Target: Transposase, IS4 family protein, from Pseudomonadota (possibly one domain of it). Sequence: MLKEGCRVEQLQLADTERLQTALALYMVIAWRINRLMRLGRTLPDLPADLVFEPDEWRAAFILNKKPIPRQVPPFNTVLRLIAQRGGFLARKHDGEPGAKTIWLGLQEIAVFVEGARYARYARYARQLN
Binder, starting design, a minibinder of 82 residues: MEDEEDIEEYIERILKFAKKSGVFGKHYDFIKKMLKKMLSGEENPMEVSKEVLEELEKVDNKKIKDYLKKKGLDKDEEEEEE

Folding the sequences together gives this model.
């Protein structure tokens, strides 16, 4: 009897904690993306390597079929390239990218970087044969 | 025992989502640790999320502030001379 009541309450607490954790993570992600947007508007010329890893900003150029620059590019250039992977059209009238296109673009970048690291590792391991 | 296994599976699913998000980059291991802290039940997940945001912003702000100080000196010098 008390055991049944405890299980129901435990299940409700576990579901609540899972929901709160998912919401907390979602809020962290949303805030981080909004920070990227604010930086792009206020400090567009910030060197991209202050925010992005080299593999990440290089991937933005590769995925958009652009040559990788020899110097660290401006932050907003990279952010717009990332957003284009998420559907940002980058027309003259479109202004700056929104959160959704940045979010989707970051996911494509992450997948590409992970795949490129695995491919490089696999070639390296085969050569050490 | 069964609930702990479900919680660990849930943690791994959330961690996979966070990793694929690409939003955290090199901070993924820190996020993983903080997500486990959120799910421990010992602290409020929303308070933990504030700690995460403060740490991420602190690291970025330090790099950006250092650059702006250096660039501000370069910009002031460039503007005055040009």
């Amino acid at each position: 009897m008390l055991k049944e009541g405890c299980r129901v309450e435990q299940l409700q607490l576990a579901d609540t904690e899972r929901l709160q954790t998912a919401l907390a993570l979602y809020m962290v992600i949303a805030w981080r993306i909004n920070r990227l947007m604010r930086l792009g508007r206020t400090l567009p010329d910030l060197p991209a390597d202050l925010v992005f890893e080299p593999d990440e900003w290089r991937a933005a150029f590769i995925l958009n079929k652009k040559p990788i620059p020899r110097q660290v590019p401006p932050f907003n250039t990279v952010l717009r390239l990332i957003a284009q992977r998420g559907g940002f059209l980058a027309r003259k009238h479109d202004g700056e990218p929104g959160a959704k296109t940045i979010w989707l673009g970051l996911q494509e970048i992450a997948v590409f970087v992970e795949g490129a690291r695995y491919a490089r590792y696999a070639r390296y391991a085969r050569q050490l044969n | 025992m069964e609930d702990e296994e479900d919680i660990e599976e849930y943690i791994e699913r959330i961690l996979k989502f966070a990793k694929k998000s690409g939003v955290f980059g090199k901070h993924y291991d820190f996020i993983k640790k903080m997500l486990k802290k959120m799910l421990s039940g010992e602290e409020n997940p929303m308070e933990v999320s504030k700690e995460v945001l403060e740490e991420l912003e602190k690291v970025d702000n330090k790099k950006i502030k250092d650059y702006l100080k250096k660039k501000g000196l370069d910009k002031d010098e460039e503007e005055e001379e040009e």
Structures and binding effects alike are computed here, and however plausible they look, they are predictions rather than measurements.

### Mutant 1: K19F, V52A, N61Y

The starting design is the best design so far. Lys19 sits on binder helix 1, Val52 and Asn61 on helix 3. What happens when all three change?

Prediction: the mutant is a poorer predicted binder, so the starting design stays. Before the change, Lys19 only grazes target Ala110, Val52 lies against target Val28, and Asn61 hydrogen-bonds to target Arg35. The mutant gives no reliable model of the complex, so its new contacts cannot be read. One plausible reason is that Ala52 offers less nonpolar surface to Val28, but the three mutations are not separated.

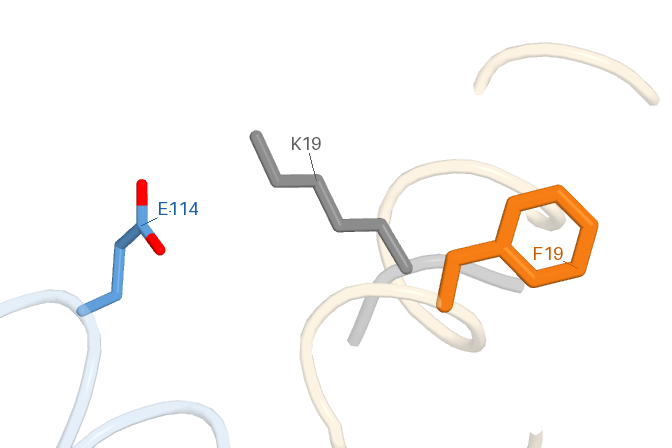
K19F, laid onto the earlier design's pose, with target Glu114 drawn; the old side chain is gray, the new one orange and the target blue. Here and below, any dashes link polar atoms that lie close in one sampled model; some don't hold up in repeat predictions, and the text doesn't count them.

### Mutant 2: L39M, D60V

Leu39 is on binder helix 2 and Asp60 on helix 3. Does this pair help the starting design?

Prediction: predicted binding is greatly reduced, and neither mutation is kept. Leu39 touches target Thr21, while Asp60 forms a salt bridge with target Arg32. Again the mutant's placement on the target is too uncertain to show what replaces them. Val has no charge with which to answer an arginine, which probably matters here, though L39M may contribute.

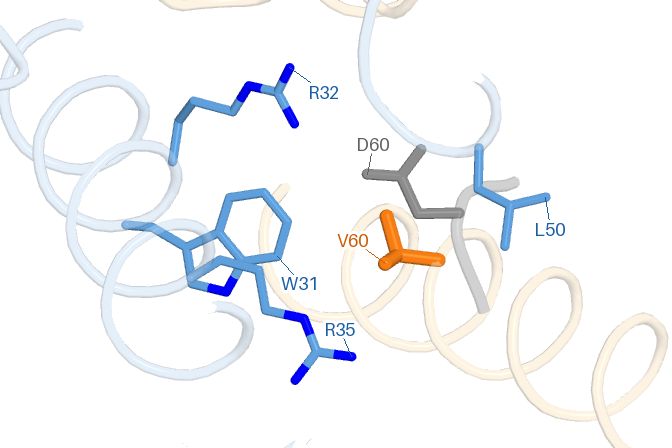
D60V, with target Trp31, Arg32, Arg35 and Leu50 drawn.

### Mutant 3: K19L, N61Q, Y67R

Lys19 and Asn61 change again, to different residues, along with Tyr67 near the end of helix 3. How does the starting design take it?

Prediction: this is a far poorer predicted binder, and the best design so far is unchanged. Tyr67 rests on target Leu46, Pro47 and Leu50, a largely nonpolar patch, while Asn61 holds its hydrogen bond to target Arg35. No trustworthy pose emerges for the mutant. Placing a charged Arg against that patch is a likely cost, but the loss belongs to the three mutations together.

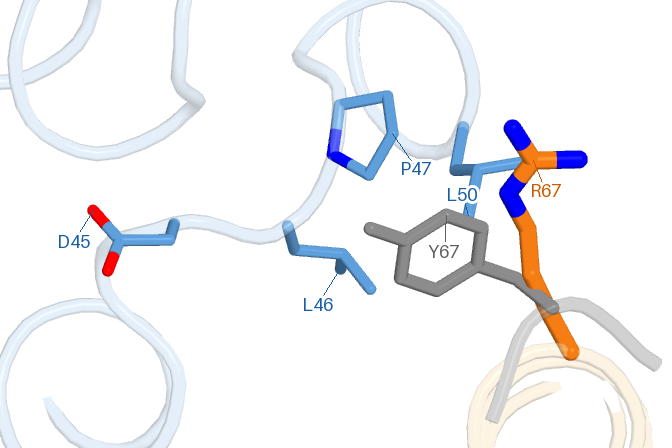
Y67R, with target Asp45, Leu46, Pro47 and Leu50 drawn.

### Mutant 4: K20R, L53I, E79D

Lys20 is on helix 1, Leu53 on helix 3, and Glu79 in the loop at the binder's end. Do these conservative swaps change anything?

Prediction: predicted binding is greatly improved, and all three mutations are carried forward. Lys20 has only slight contact with target Gln107 and Ala110; Arg20 forms a salt bridge with target Glu114. Ile53 keeps Leu53's contacts with target Val28 and Trp31, and residue 79 touches nothing before or after. Elsewhere, Ile14 now meets target Thr21, and the backbone of Ser21 hydrogen-bonds to target Trp103. The new salt bridge is a reasonable explanation, though no mutant tests K20R alone.

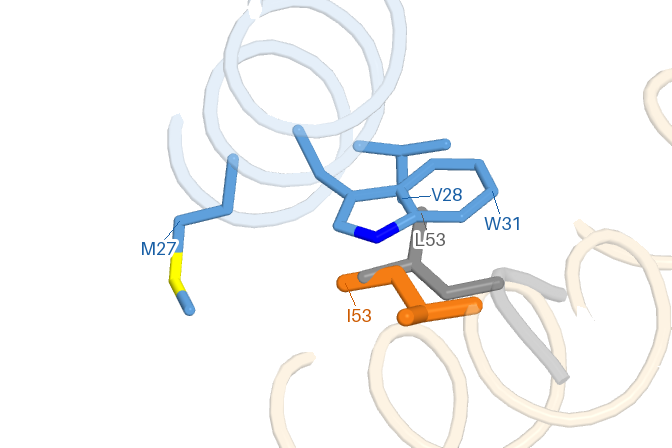
L53I, with target Met27, Val28 and Trp31 drawn.

### Mutant 5: K19F, M38Q

The best design so far now carries Arg20, Ile53 and Asp79. What do Phe19 on helix 1 and Gln38 on helix 2 do to it?

Prediction: the mutant is a far poorer predicted binder and is set aside. Phe19 finds no lasting partner on the target. Met38 covers target Thr21 and Ala24; Gln38 hydrogen-bonds to Thr21 but gives up Ala24. The whole pose shifts, bringing Arg20 near target Arg117, a like charge, and costing Phe17 its contact with target Leu25. Polar Gln is probably a poor match for Ala24, although K19F changes too.

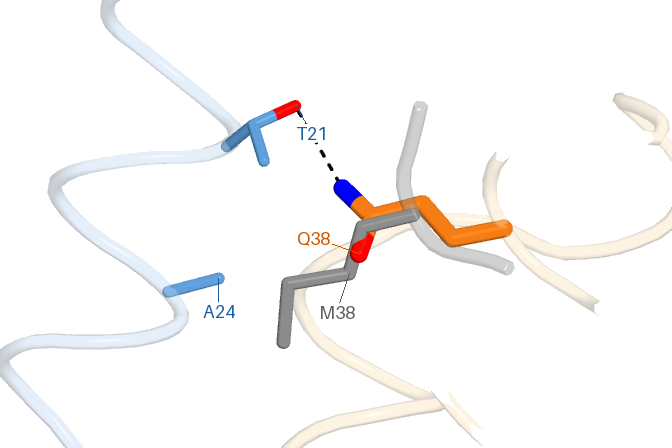
M38Q, with target Thr21 and Ala24 drawn.

### Mutant 6: S21T, M46E

Ser21 lies on helix 1 and Met46 on helix 3. Can the best design so far accept Thr and Glu there?

Prediction: predicted binding is reduced, and the design reverts. Met46 sits against target Ala24 and Met27; Glu46 keeps only a trace of contact with Ala24. Thr21 still touches target Trp103, but the backbone hydrogen bond there and the contact with target Ile29 are gone. The Arg20 salt bridge with target Glu114 disappears as well. A charged side chain facing Ala24 and Met27 is a likely handicap, not isolated from S21T.

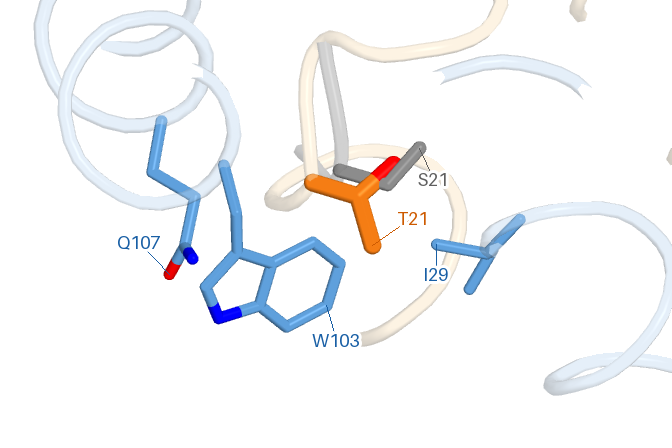
S21T, with target Ile29, Trp103 and Gln107 drawn.

### Mutant 7: V23I, E57R

Val23 is in the loop after helix 1, and Glu57 is on helix 3. Does a larger nonpolar residue, paired with a reversed charge, help?

Prediction: this is a far poorer predicted binder, so neither mutation stays. Val23 touches target Ile29, Arg32 and Ile33, and its backbone hydrogen-bonds to Arg32. Ile23 loses Ile33 and that hydrogen bond. Arg57 still lies against target Trp31, as Glu57 does. Exchanging a negative charge for a positive one near target Arg32 and Arg35 may hurt, but V23I could equally be to blame.

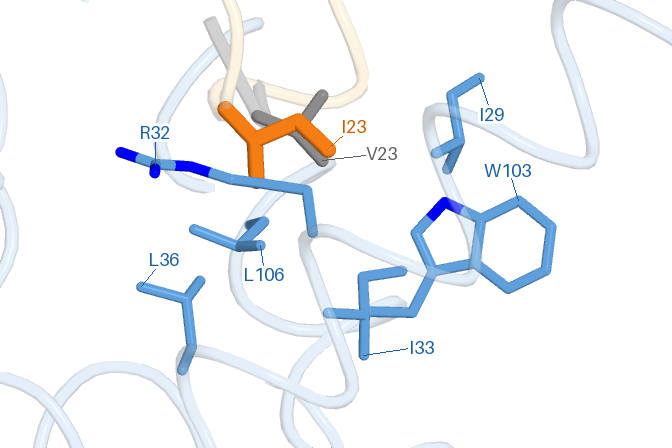
V23I, with target Ile29, Arg32, Ile33, Leu36, Trp103 and Leu106 drawn.

### Mutant 8: L56K, E57Q

These neighbors on helix 3 both face target Trp31. What if Leu56 becomes Lys and Glu57 becomes Gln?

Prediction: predicted binding is greatly reduced, and the best design so far stands. Oddly, both new residues keep their contact with Trp31, and Gln57 even adds a hydrogen bond to it. The losses lie elsewhere: the Ser21 backbone hydrogen bond to target Trp103, Leu35 against target Leu25, and Pro45 against target Thr21. The contacts at the mutated positions do not explain the size of the drop.

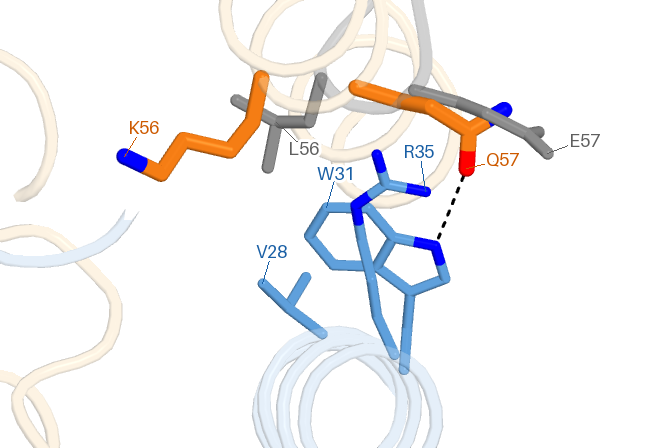
E57Q and L56K, with target Val28, Trp31 and Arg35 drawn.

### Mutant 9: F17L, L35G

Phe17 is on helix 1 and Leu35 on helix 2. How much depends on their side chains?

Prediction: a great deal, it seems, since the mutant is a far poorer predicted binder and is not kept. Phe17 spans target Leu25, Tyr26, Ile29 and Trp103; Leu17 retains only a weak touch on Trp103. Leu35 meets Leu25, whereas Gly35 reaches nothing. Both mutations remove nonpolar bulk from the same area, the likely reason for the loss, though their shares cannot be divided.

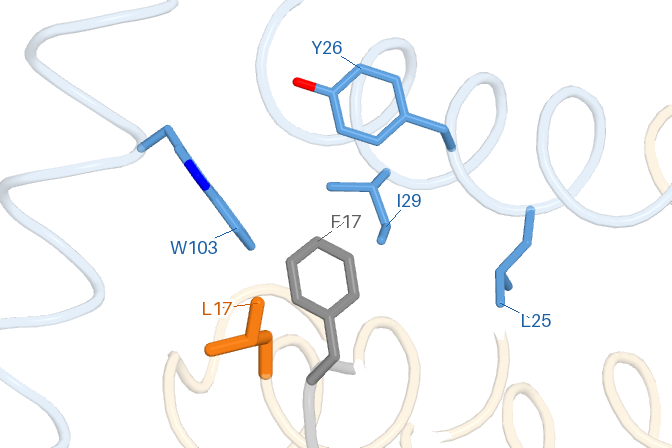
F17L, with target Leu25, Tyr26, Ile29 and Trp103 drawn.

### Mutant 10: L35E, P45K, D79N

Leu35 is on helix 2, Pro45 on helix 3, and Asp79 in the final loop. Do the new polar and charged groups pay off?

Prediction: no; predicted binding is greatly reduced, and the design reverts. Lys45 does gain a salt bridge with target Glu17 while keeping target Gln20 and Thr21. Glu35, however, holds only faintly to target Leu25, and residue 79 remains out of contact. The pose moves, and Tyr10 loses its hydrogen bond to the backbone of target Arg18. A charge beside Leu25 is a plausible cause, though P45K is not cleared.

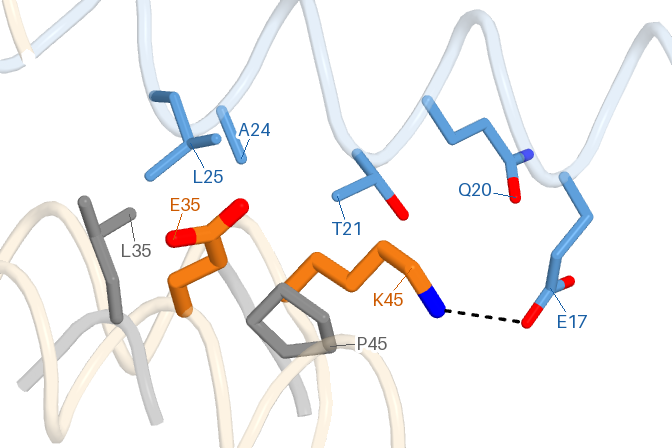
P45K and L35E, with target Glu17, Gln20, Thr21, Ala24 and Leu25 drawn.

### Mutant 11: M38Q, D79M

Gln38 returns, this time with Met79 instead of Phe19. Is the result different?

Prediction: this too is a far poorer predicted binder, and the best design so far remains. Gln38 keeps just a faint contact with target Thr21 and none with target Ala24. Residue 79 has no target contact in either form. Phe17 also loses target Leu25, Tyr26 and Ile29. With M38Q common to both failures, the swap of nonpolar Met for polar Gln is the stronger suspect.

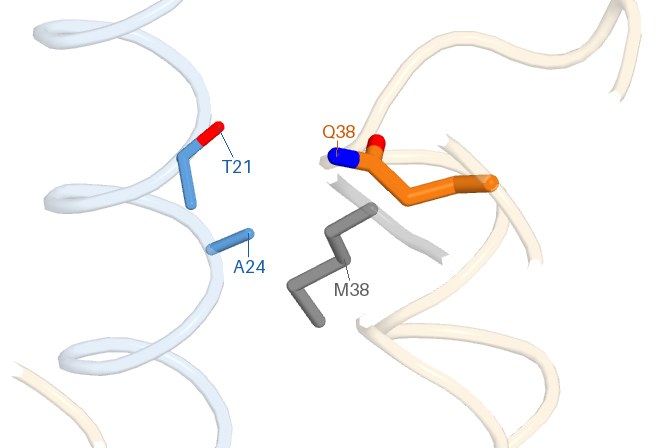
M38Q, with target Thr21 and Ala24 drawn.

### Mutant 12: L35I, D60N

Leu35 takes a close relative, and Asp60 on helix 3 loses its charge. What follows?

Prediction: predicted binding is greatly reduced, and both mutations are dropped. Ile35 still meets target Leu25. In the best design so far, Asp60 bridges both target Arg32 and Arg35; Asn60 hardly contacts either. Loss of the negative charge is the likeliest reason, and it agrees with the earlier D60V result, though each came with a partner mutation.

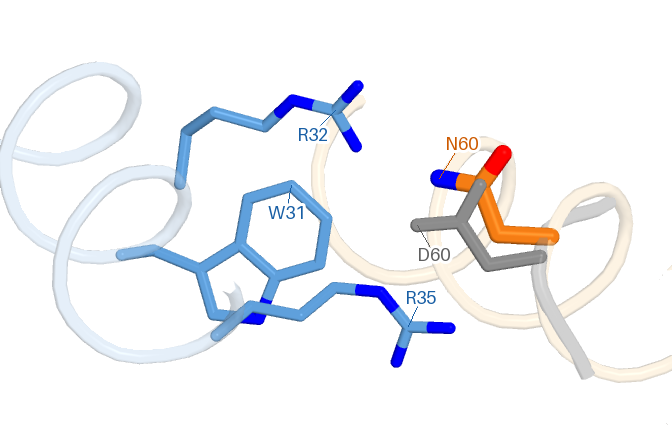
D60N, with target Trp31, Arg32 and Arg35 drawn.

### Mutant 13: M1S, D60E

Position 60 changes once more, now to Glu, with Ser at the binder's first residue. Where does this leave the design?

Prediction: the mutant is a better predicted binder, and M1S and D60E are carried forward. Glu60 keeps the salt bridges with target Arg32 and Arg35 and adds further contact with Arg35. Residue 1 touches nothing before or after, while Glu5's backbone hydrogen bond to target Arg18 is lost. Glu preserves the charge on a longer side chain, which probably accounts for the gain.

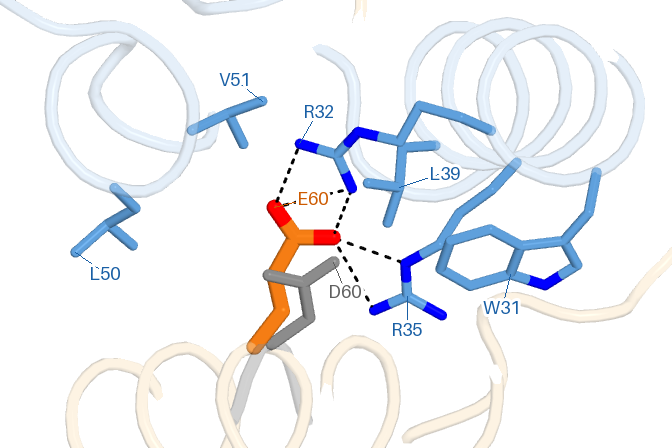
D60E, with target Trp31, Arg32, Arg35, Leu39, Leu50 and Val51 drawn.

### Mutant 14: Y10F, F17V, S21N

The best design so far now also has Ser1 and Glu60. Three helix 1 residues change together: does the helix tolerate it?

Prediction: it does not; this is a far poorer predicted binder. Phe10 still touches target Arg18, and Thr21 too, but lacks Tyr10's hydrogen bond to the Arg18 backbone. Val17 keeps target Leu25 and Tyr26 yet loses Ile29 and Trp103. Asn21 retains Ile29 and hydrogen-bonds to Trp103. The smaller, non-aromatic Val probably fills the site less well, but the three effects are mixed.

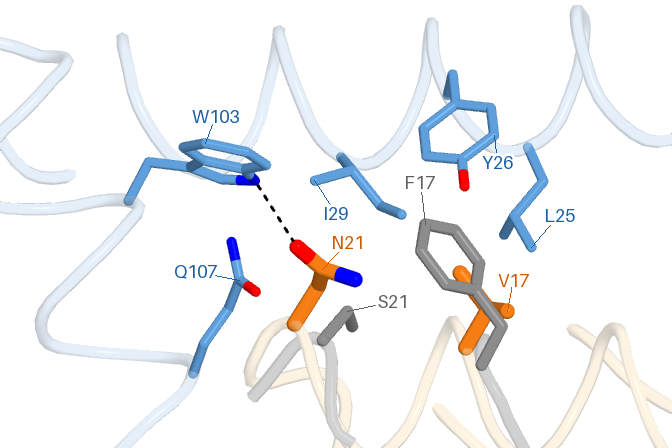
S21N and F17V, with target Leu25, Tyr26, Ile29, Trp103 and Gln107 drawn.

### Mutant 15: E2M, Y10F, K19R

All three positions are on helix 1. Does Arg19 make up for changes at Glu2 and Tyr10?

Prediction: predicted binding is reduced, and the best design so far stays. Arg19 forms a salt bridge with target Glu114, and residue 2 makes no lasting contact in either form. Phe10 stays against target Arg18 without the hydrogen bond to its backbone. Losing Tyr's hydroxyl is a plausible reason, and the added salt bridge does not compensate for the combined losses.

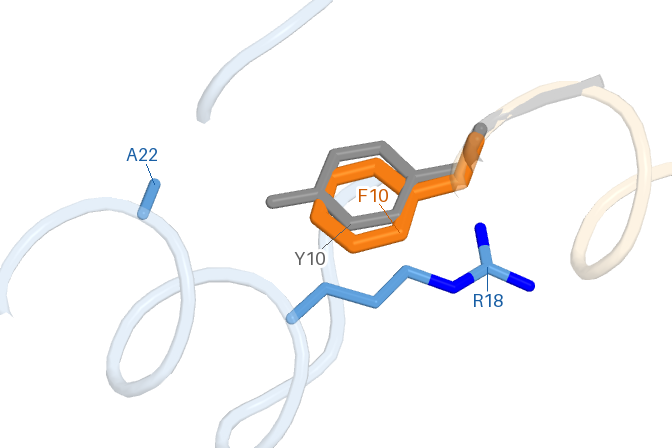
Y10F, with target Arg18 and Ala22 drawn.

### Mutant 16: K19R, M38V

Arg19 appears again, now beside a smaller nonpolar residue at position 38. Is this pair any better?

Prediction: it is a poorer predicted binder, and neither mutation is kept. Arg19 shows only the slight Ala110 contact that Lys19 had, with no salt bridge this time. Val38 touches target Gln20 and Thr21 but loses Ala24. The backbone hydrogen bonds from Ser21 to target Trp103 and from Val23 to target Arg32 also vanish. Val's shorter side chain may explain the lost Ala24 contact.

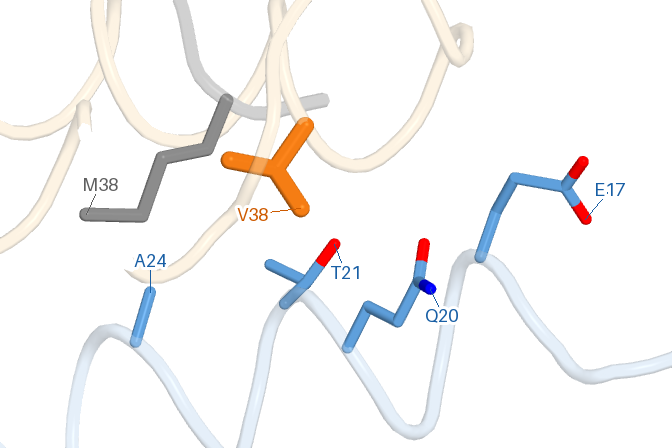
M38V, with target Glu17, Gln20, Thr21 and Ala24 drawn.

### What this target wants from a binder

The best design overall is the starting design plus K20R, L53I, E79D, M1S and D60E, and it is a far better predicted binder than the start: SEDEEDIEEYIERILKFAKRSGVFGKHYDFIKKMLKKMLSGEENPMEVSKEVIEELEKVENKKIKDYLKKKGLDKDEEDEEE

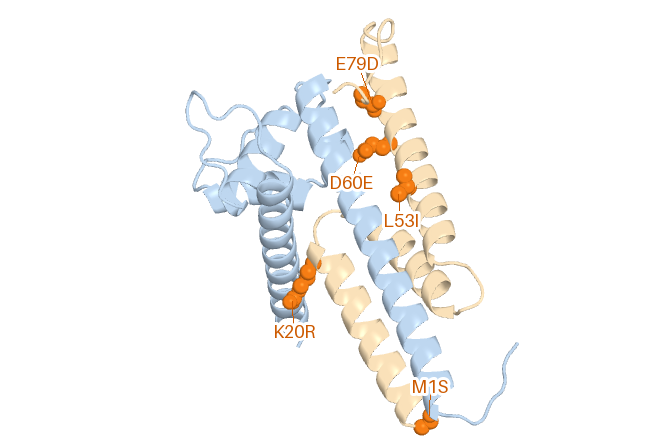
The whole final complex, target pale blue and binder pale orange, with the side chains that differ from the start as orange spheres.

The predictions favor a nonpolar core with charges placed around it. At position 17, a large aromatic Phe suits target Leu25, Tyr26, Ile29 and Trp103; Leu and Val both fare worse, always in company. Position 38 favors Met over Gln or Val, and Leu35, Met46 and Tyr67 look best left as they are.

Position 60 needs a negative charge for target Arg32 and Arg35. Glu is favored over Asp, while Val and Asn accompany large losses. Arg20 suits target Glu114, but Arg19 brings no net gain in either mutant that carries it. Tyr10, with its hydrogen bond to the Arg18 backbone, and Asn61, with its bond to Arg35, are also worth keeping.

What to avoid is polar or charged residues against the nonpolar patches, and trimming the side chains that fill them. A new hydrogen bond or salt bridge does not guarantee a gain, as Gln57 and Lys45 show. Most mutations were tried in groups, so these are leanings rather than rules.